# Nanobody design against a ClpS core domain protein

The nanobody covered a surface where helices flank a threonine-rich strand, mixing acidic side chains with patches of leucine and valine. The target was an adaptor protein ClpS core domain-containing protein from Cytophagales. All structures and outcomes here were computed, with no binding experiment behind them.

Target sequence: MQTIYANQKALPSRKQLTETLIETITESEEQLDASLERELVLFKDEKNELDYIINTLIQVCKLSSGDAFDVVSEANAKGHSTITTGTFNELKPLRKGVCDKNIWVEIL

Starting nanobody: QVQLVESGGGLVQAEGSLRLSCLVSGDVFGLYTLGWYRQAPGKQREFVARIGFDGDLYYADSVRGRFTISKDNSKKTLYLQMGSLQPEDTAVYYCRLTGRREYWGQGTQVTVSS

Predicted complex (target, then binder):
């Protein structure tokens, strides 16, 4: 997504492995049936306050407060959590809205 | 707590028409999509049509131009208007709602005789 993640040294991080997978999937899926459902995934974030992330998911992704709390808690505990599902075209504006808030999400 | 109930299936002659309905009951919060899938005997379930988050419509190539998906938010009902039906359209048709969670209806049988 952004060059920020490319600044890490040679050892692969979860972010680097995820970015490689996403680039491969995105290139393939952009040529596939628009009805194919994908996942919008939140990754663990150690920079932003949890409440900031929760409120972003409520406002941008229209999650209930309970669901937003669950997503952020799961991402913090397990490294990632699924926000919602949809086609690439449906998730793209959601990804943009969340990424504009400096929160790491990907369409997988 | 979300439930989907399909209706409107039945037996119809080739070139005929049917209108399927799917009543969505329960509290649905957030962004979601609604769609129809079908499964013929001995085959895998396949996509038919869906309405996306912003109302964008998607159709499988095999039904494009013959089927129309729509919804009525006041009645909480998803529809599939099926025209120019052929024996190959014979299947159990399922309503689907997805967002953070996924829900399926029980299915309704559509049989197209030649």
């Amino acid at each position: 997504m952004q060059t920020i993640y490319a600044n890490q040294k040679a050892l692969p991080s979860r972010k680097q492995l995820t970015e490689t997978l996403i680039e491969t999937i995105t290139e393939s899926e952009e040529q596939l049936d628009a009805s194919l459902e994908r996942e919008l995934v939140l990754f663990k974030d150690e920079k932003n306050e949890l409440d900031y992330i929760i409120n972003t998911l409520i406002q941008v992704c229209k999650l209930s407060s309970g669901d937003a709390f669950d997503v952020v808690s799961e991402a913090n505990a397990k490294g990632h959590s699924t926000i919602t599902t949809g086609t690439f075209n449906e998730l793209k504006p959601l990804r943009k809205g969340v990424c504009d808030k400096n929160i790491w999400v990907e369409i997988l | 707590q979300v439930q989907l109930v399909e209706s409107g299936g039945g037996l119809v002659q080739a070139e005929g028409s049917l209108r399927l309905s799917c009543l969505v009951s329960g509290d649905v919060f957030g962004l979601y999509t609604l769609g129809w899938y079908r499964q013929a005997p001995g085959k895998q379930r396949e996509f038919v049509a869906r309405i996306g988050f912003d109302g964008d419509l998607y159709y499988a190539d095999s039904v494009r131009g013959r089927f129309t998906i729509s919804k009525d938010n006041s009645k909480k009902t998803l529809y599939l208007q099926m025209g120019s039906l052929q024996p190959e359209d014979t299947a159990v048709y399922y309503c689907r709602l997805t967002g953070r969670r996924e829900y399926w209806g029980q299915g309704t049988q559509v049989t197209v005789s030649s």

Numbering runs sequentially along each chain, without an antibody scheme.

## 1. G52Q

G52Q, in CDR2, was strongly disfavored by the calculation relative to the starting design. Glycine had only grazed target E90, and with glutamine no reliable binding arrangement emerged. There may have been too little room for a long side chain.

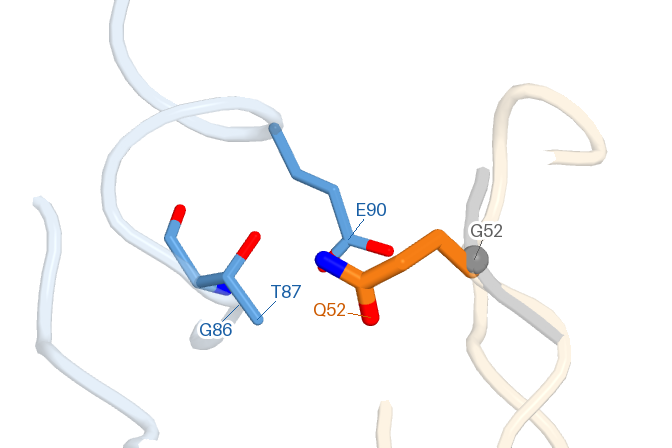
G52Q overlaid on the earlier pose, with the old residue gray, the new one orange, and target G86, T87 and E90 blue. Here and below, any dashes link polar atoms that lie close in one sampled model; only those that persist from model to model count as bonds in the text.

## 2. F53R and R100Y

Together, F53R in CDR2 and R100Y in CDR3 were predicted to diminish binding sharply. Binder F53 had rested against target E90, while R100 had lain against target D67 and V71 and hydrogen-bonded to T82 and T84. The variant could not be placed with confidence, and the loss could not be assigned to either change.

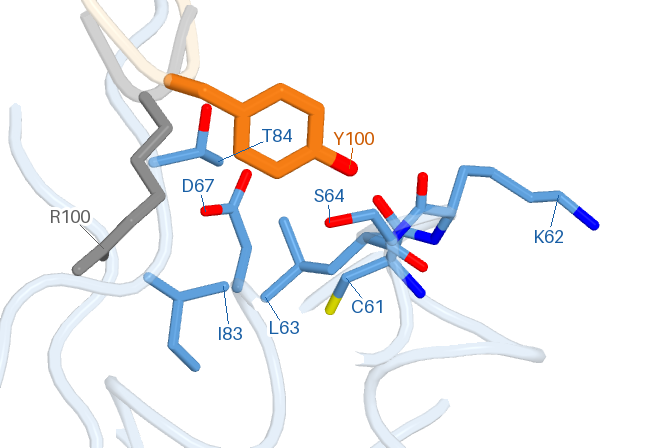
R100Y overlaid on the earlier pose, with target residues including L63, D67 and T84.

## 3. R96H

The CDR3 change R96H underperformed the starting design in silico by a wide margin. Arginine had formed a salt bridge with target E37, and the variant had no dependable pose. Histidine, shorter and mostly neutral, probably could not replace that pairing.

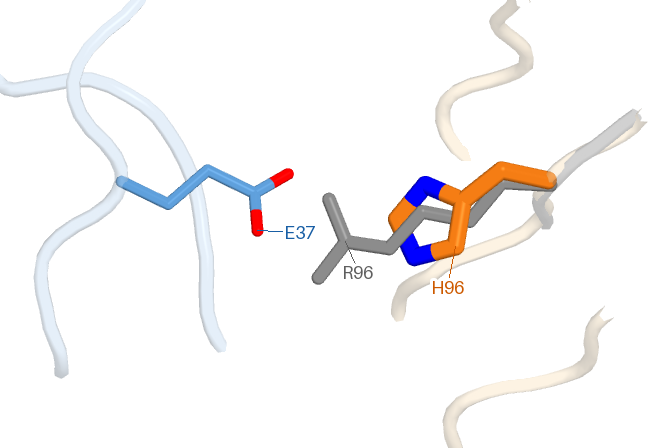
R96H overlaid on the earlier pose beside target E37.

## 4. R96N

R96N was expected to reduce affinity greatly. Asparagine can donate hydrogen bonds but lacks the charge and reach that arginine brought to target E37. Again no convincing complex formed, suggesting that polarity alone was insufficient.

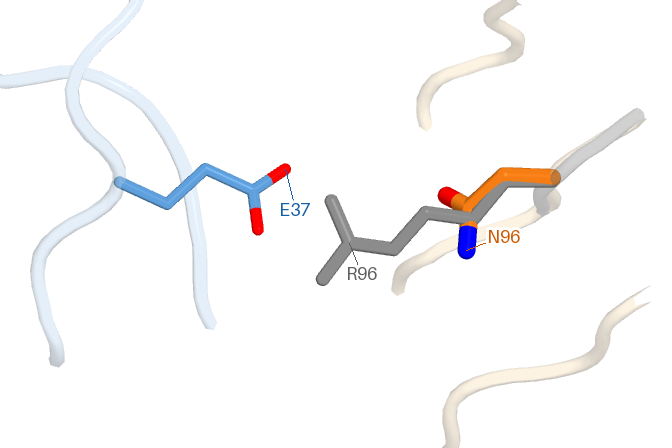
R96N and target E37, shown in the earlier pose.

## 5. L31A

The calculation disfavored L31A in CDR1, so the starting design remained the running best. Leucine had nestled against target K62 and L94, whereas alanine made backbone hydrogen bonds to C61 and T84. Binder G30 gained a backbone bond to target K62, and binder F29 lost contact with target L63. The new bonds apparently did not repay the lost nonpolar packing.

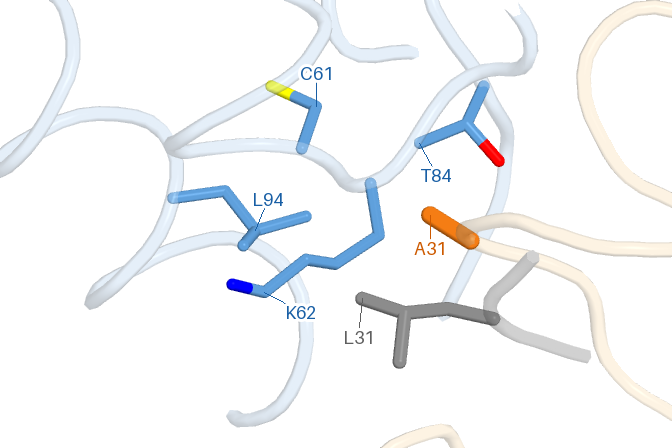
L31A with target C61, K62, T84 and L94.

## 6. Y32N

Y32N, in CDR1, was predicted to boost binding and became the running best. Neither residue contacted the target steadily. Elsewhere, binder L31 gained a backbone hydrogen bond to target T84 and binder F53 reached target L91, while binder F29 left target L63. The benefit may have been indirect, through the way the loops settled.

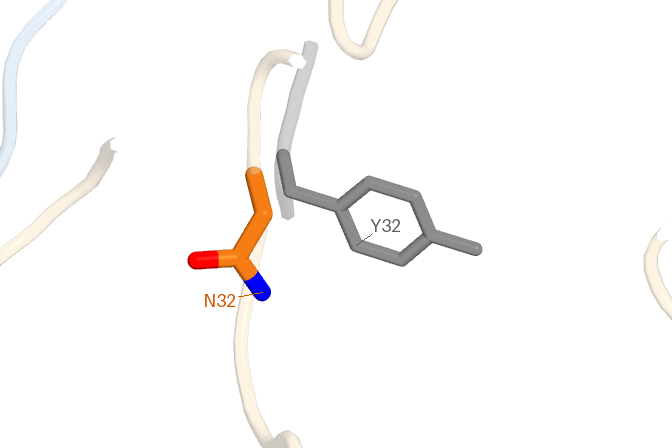
Y32N, with no target residue near enough to draw.

## 7. D56T

Added to Y32N, the CDR2 change D56T outperformed the running best in silico and was kept. Position 56 had no lasting target contact before or after, so contacts did not explain the gain. Removing a negative charge near an acidic surface may have helped.

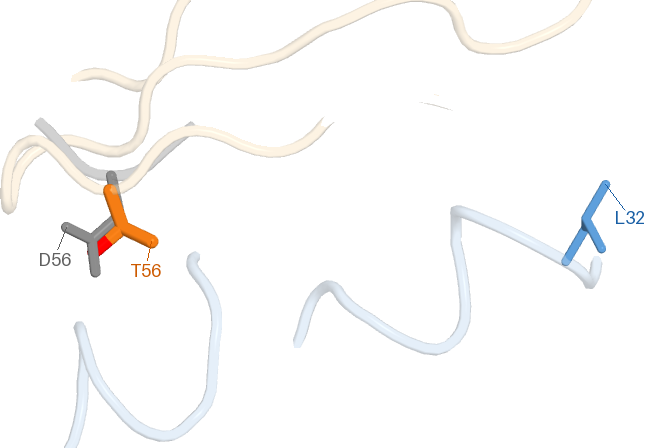
D56T with target L32.

## 8. Y58N

Y58N, in CDR2, left predicted binding about the same and was not adopted. Tyrosine had leaned on target T87, but asparagine found no steady partner, and binder framework residue F47 lost contact with target D33. These contacts seemed to contribute little at this stage.

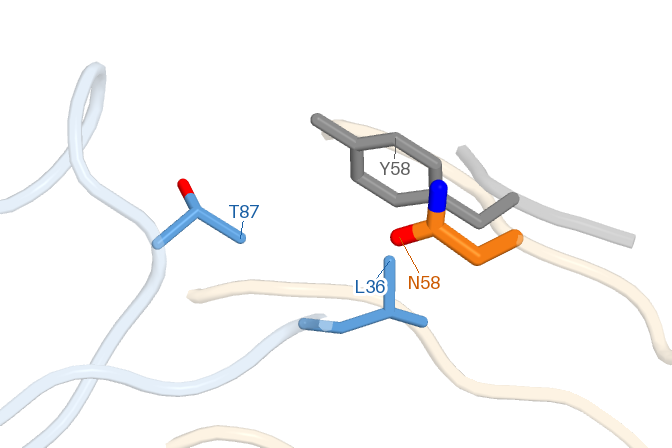
Y58N with target L36 and T87.

## 9. L31W and G52R

Combining L31W with G52R was heavily disfavored by the calculation. Binder L31 had sat against target K62 and L94, with binder G52 just brushing target E90, and the variant yielded no trustworthy pose. Crowding at position 52 would agree with trial 1, although the bulky tryptophan could also have been responsible.

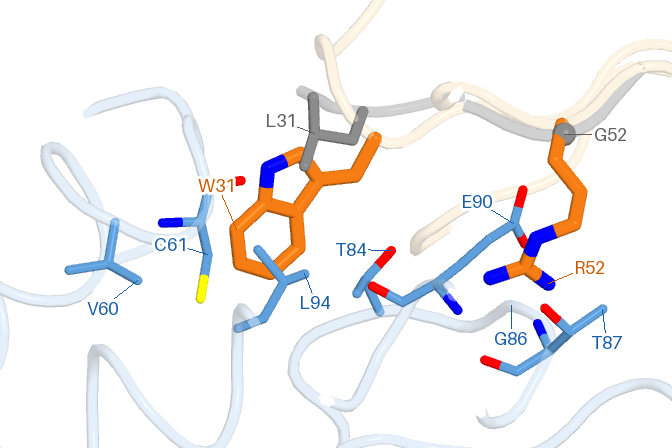
L31W and G52R overlaid on the earlier pose, with target residues including C61, G86, E90 and L94.

## 10. F29M

F29M, in CDR1, was expected to reduce affinity and was dropped. Methionine touched target S64 as phenylalanine had, but the pose shifted and binder G30 lost its backbone hydrogen bond with target K62. A flexible chain may have seated the loop less well than a rigid ring.

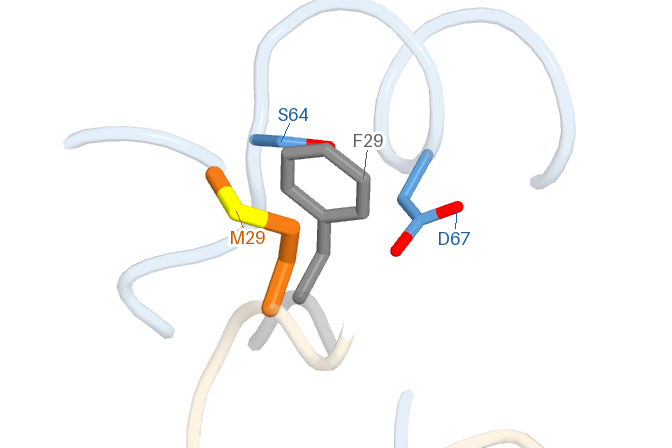
F29M near target S64 and D67, with the old binder overlaid on the new pose.

## 11. N32G

N32G severely underperformed the running best in silico. Asparagine had no steady target contact to lose, yet the variant could not be positioned reliably. Since both tyrosine and asparagine had supported a modelled complex, glycine may have made CDR1 too flexible.

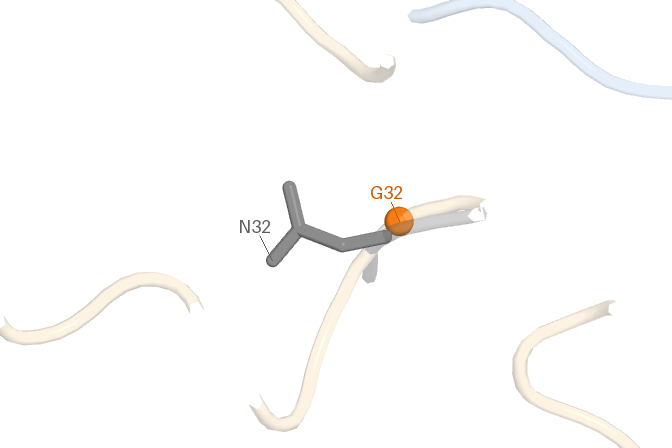
N32G overlaid on the earlier pose, with no target residue close enough to show.

## 12. T33S and D54N

The calculation favored T33S in CDR1 with D54N in CDR2, and both joined Y32N and D56T in the running best. Binder residue 33 went from skimming target E37 and E90 to skimming E37 and T85. Binder D54 had held a negative charge close to target E90; asparagine kept the packing there without that charge, though a backbone hydrogen bond disappeared.

The pose shifted, moving binder F29 from target S64 onto L63, D67 and V71, while binder G30 and L31 released target K62. Reduced repulsion and better burial of the ring were plausible reasons, but neither change was tested alone.

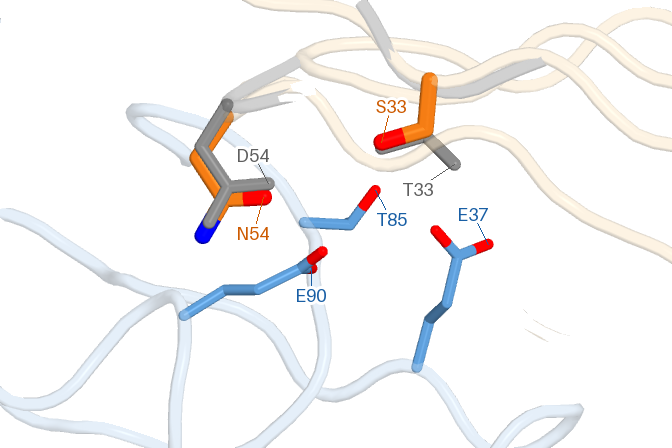
D54N and T33S near target E37, T85 and E90, with the old binder overlaid on the new pose.

## 13. R96E

R96E was predicted to diminish binding drastically. It replaced the salt-bridge partner of target E37 with a like charge, and no credible pose remained. Repulsion was possible, but the histidine and asparagine results suggested that losing arginine was damaging enough.

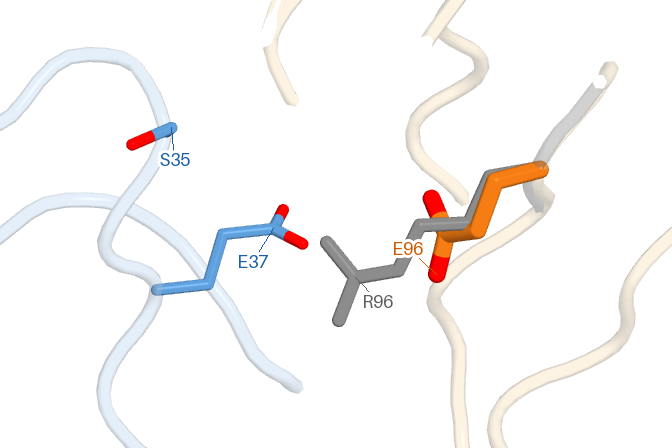
R96E overlaid on the earlier pose beside target S35 and E37.

## 14. L31S and T98H

A variant carrying L31S and the CDR3 change T98H greatly underperformed in silico. Leucine had contacted target L63 and T84, whereas serine met K62 in a shifted pose. Binder H98 preserved threonine's hydrogen bond to target E37.

Binder S33 gained a hydrogen bond to target E90 and binder R101 a salt bridge to target D70, but binder F29 left target L63, D67 and V71. Polar gains apparently failed to offset lost packing, though the roles of the two changes were not separated.

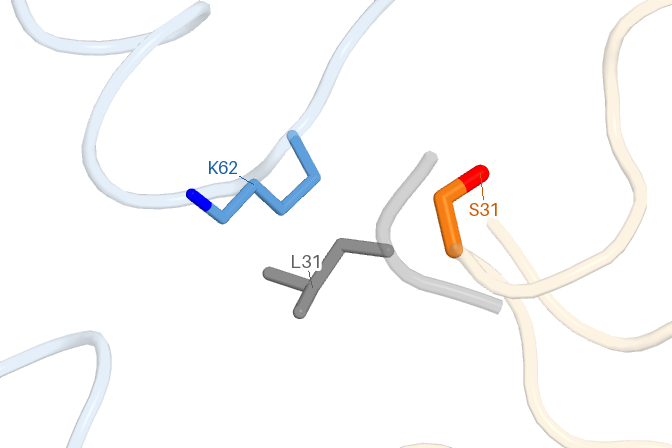
L31S beside target K62, with the old binder overlaid on the new pose.

## 15. R50Q and G99L

R50Q in CDR2 with G99L in CDR3 was expected to reduce affinity steeply. Binder R50 had formed salt bridges with target E37 and E90, whereas glutamine merely brushed L36. Binder G99 had bonded backbone to backbone with target T85, while leucine only grazed T84 and T85.

The pose shifted, and binder F29 lost target D67 and V71 while gaining S64. Lost charge pairing, a poorer fit against the strand, or both could have accounted for the result.

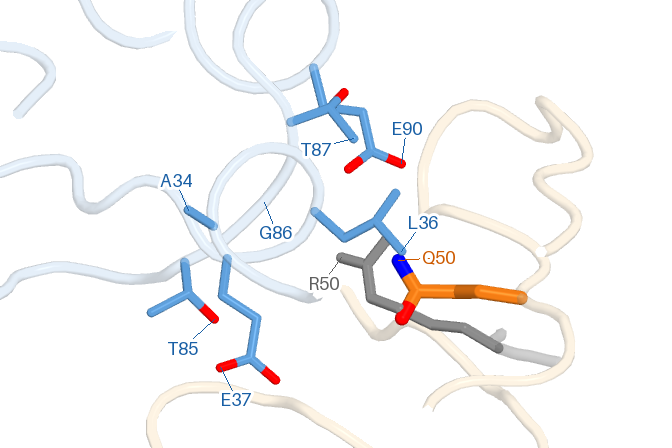
R50Q with target residues including L36, E37 and E90.

## 16. F29Y

F29Y was disfavored by the calculation. Phenylalanine had lain across target L63, D67 and V71, but tyrosine scarcely reached S64. In the shifted pose, binder G30 lost its hydrogen bond to target D67, and binder L31 moved from target L63 and T84 to K62 and L94. The added hydroxyl may have fitted poorly in the partly nonpolar patch.

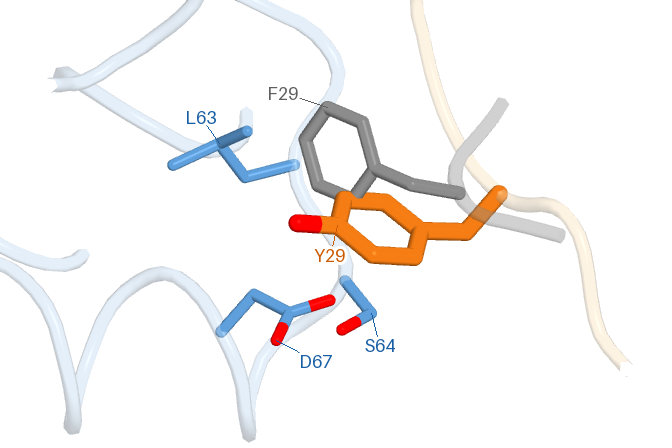
F29Y near target L63, S64 and D67, with the old binder overlaid on the new pose.

## 17. F53N

F53N was predicted to diminish binding greatly, leaving the running best unchanged. The ring had covered target T84, E90, L91 and L94, while asparagine engaged only E90, through packing and a backbone hydrogen bond. Binder F29 also slipped from target L63, D67 and V71 to S64. A small polar side chain probably could not fill the leucine-lined site.

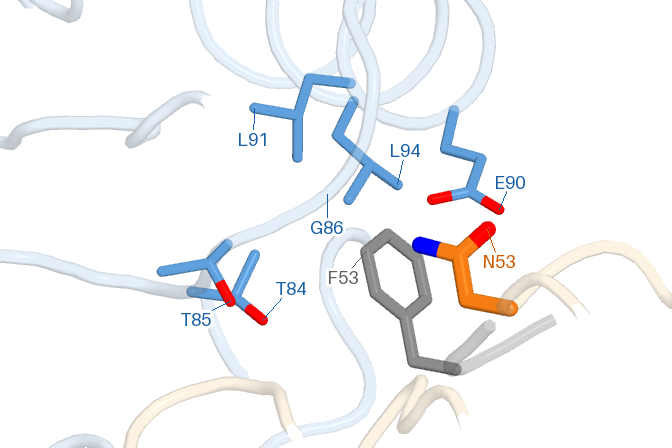
F53N with target residues including T84, E90, L91 and L94.

## The final design

The overall best carried Y32N, T33S, D54N and D56T. It far outperformed the starting design in silico, and its interface was predicted with confidence.

Final nanobody: QVQLVESGGGLVQAEGSLRLSCLVSGDVFGLNSLGWYRQAPGKQREFVARIGFNGTLYYADSVRGRFTISKDNSKKTLYLQMGSLQPEDTAVYYCRLTGRREYWGQGTQVTVSS

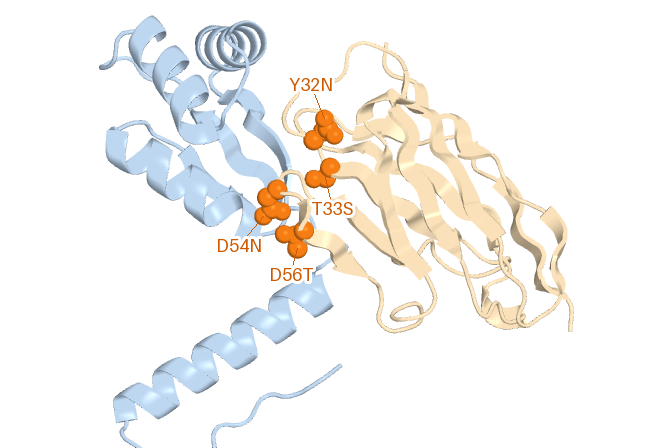
The final complex, with the target pale blue, the binder pale orange and the side chains that differ from the start as orange spheres.

## What this target wants from a binder

The predictions favored positive charge facing the target's glutamates. Binder R96 paired with target E37 and tolerated none of the replacements tried. Binder R50 bridged target E37 and E90, binder R100 paired with target E74, and binder T98 and G99 hydrogen-bonded to target E37 and T85 respectively. These four positions were changed only alongside others, so their individual importance was less certain.

The calculation also preferred hydrophobic side chains: phenylalanine at binder position 53 against target L91 and L94, phenylalanine at 29 against target L63 and V71, and leucine at 31 against target L63 and T84. Around them it favored small, neutral polar residues, namely binder N32, T56 and the pair S33 and N54.

On these predictions, the things to avoid were long side chains at binder position 52, glycine at 32, trading hydrophobic packing for polar contacts, and probably acidic residues facing target E37 or E90.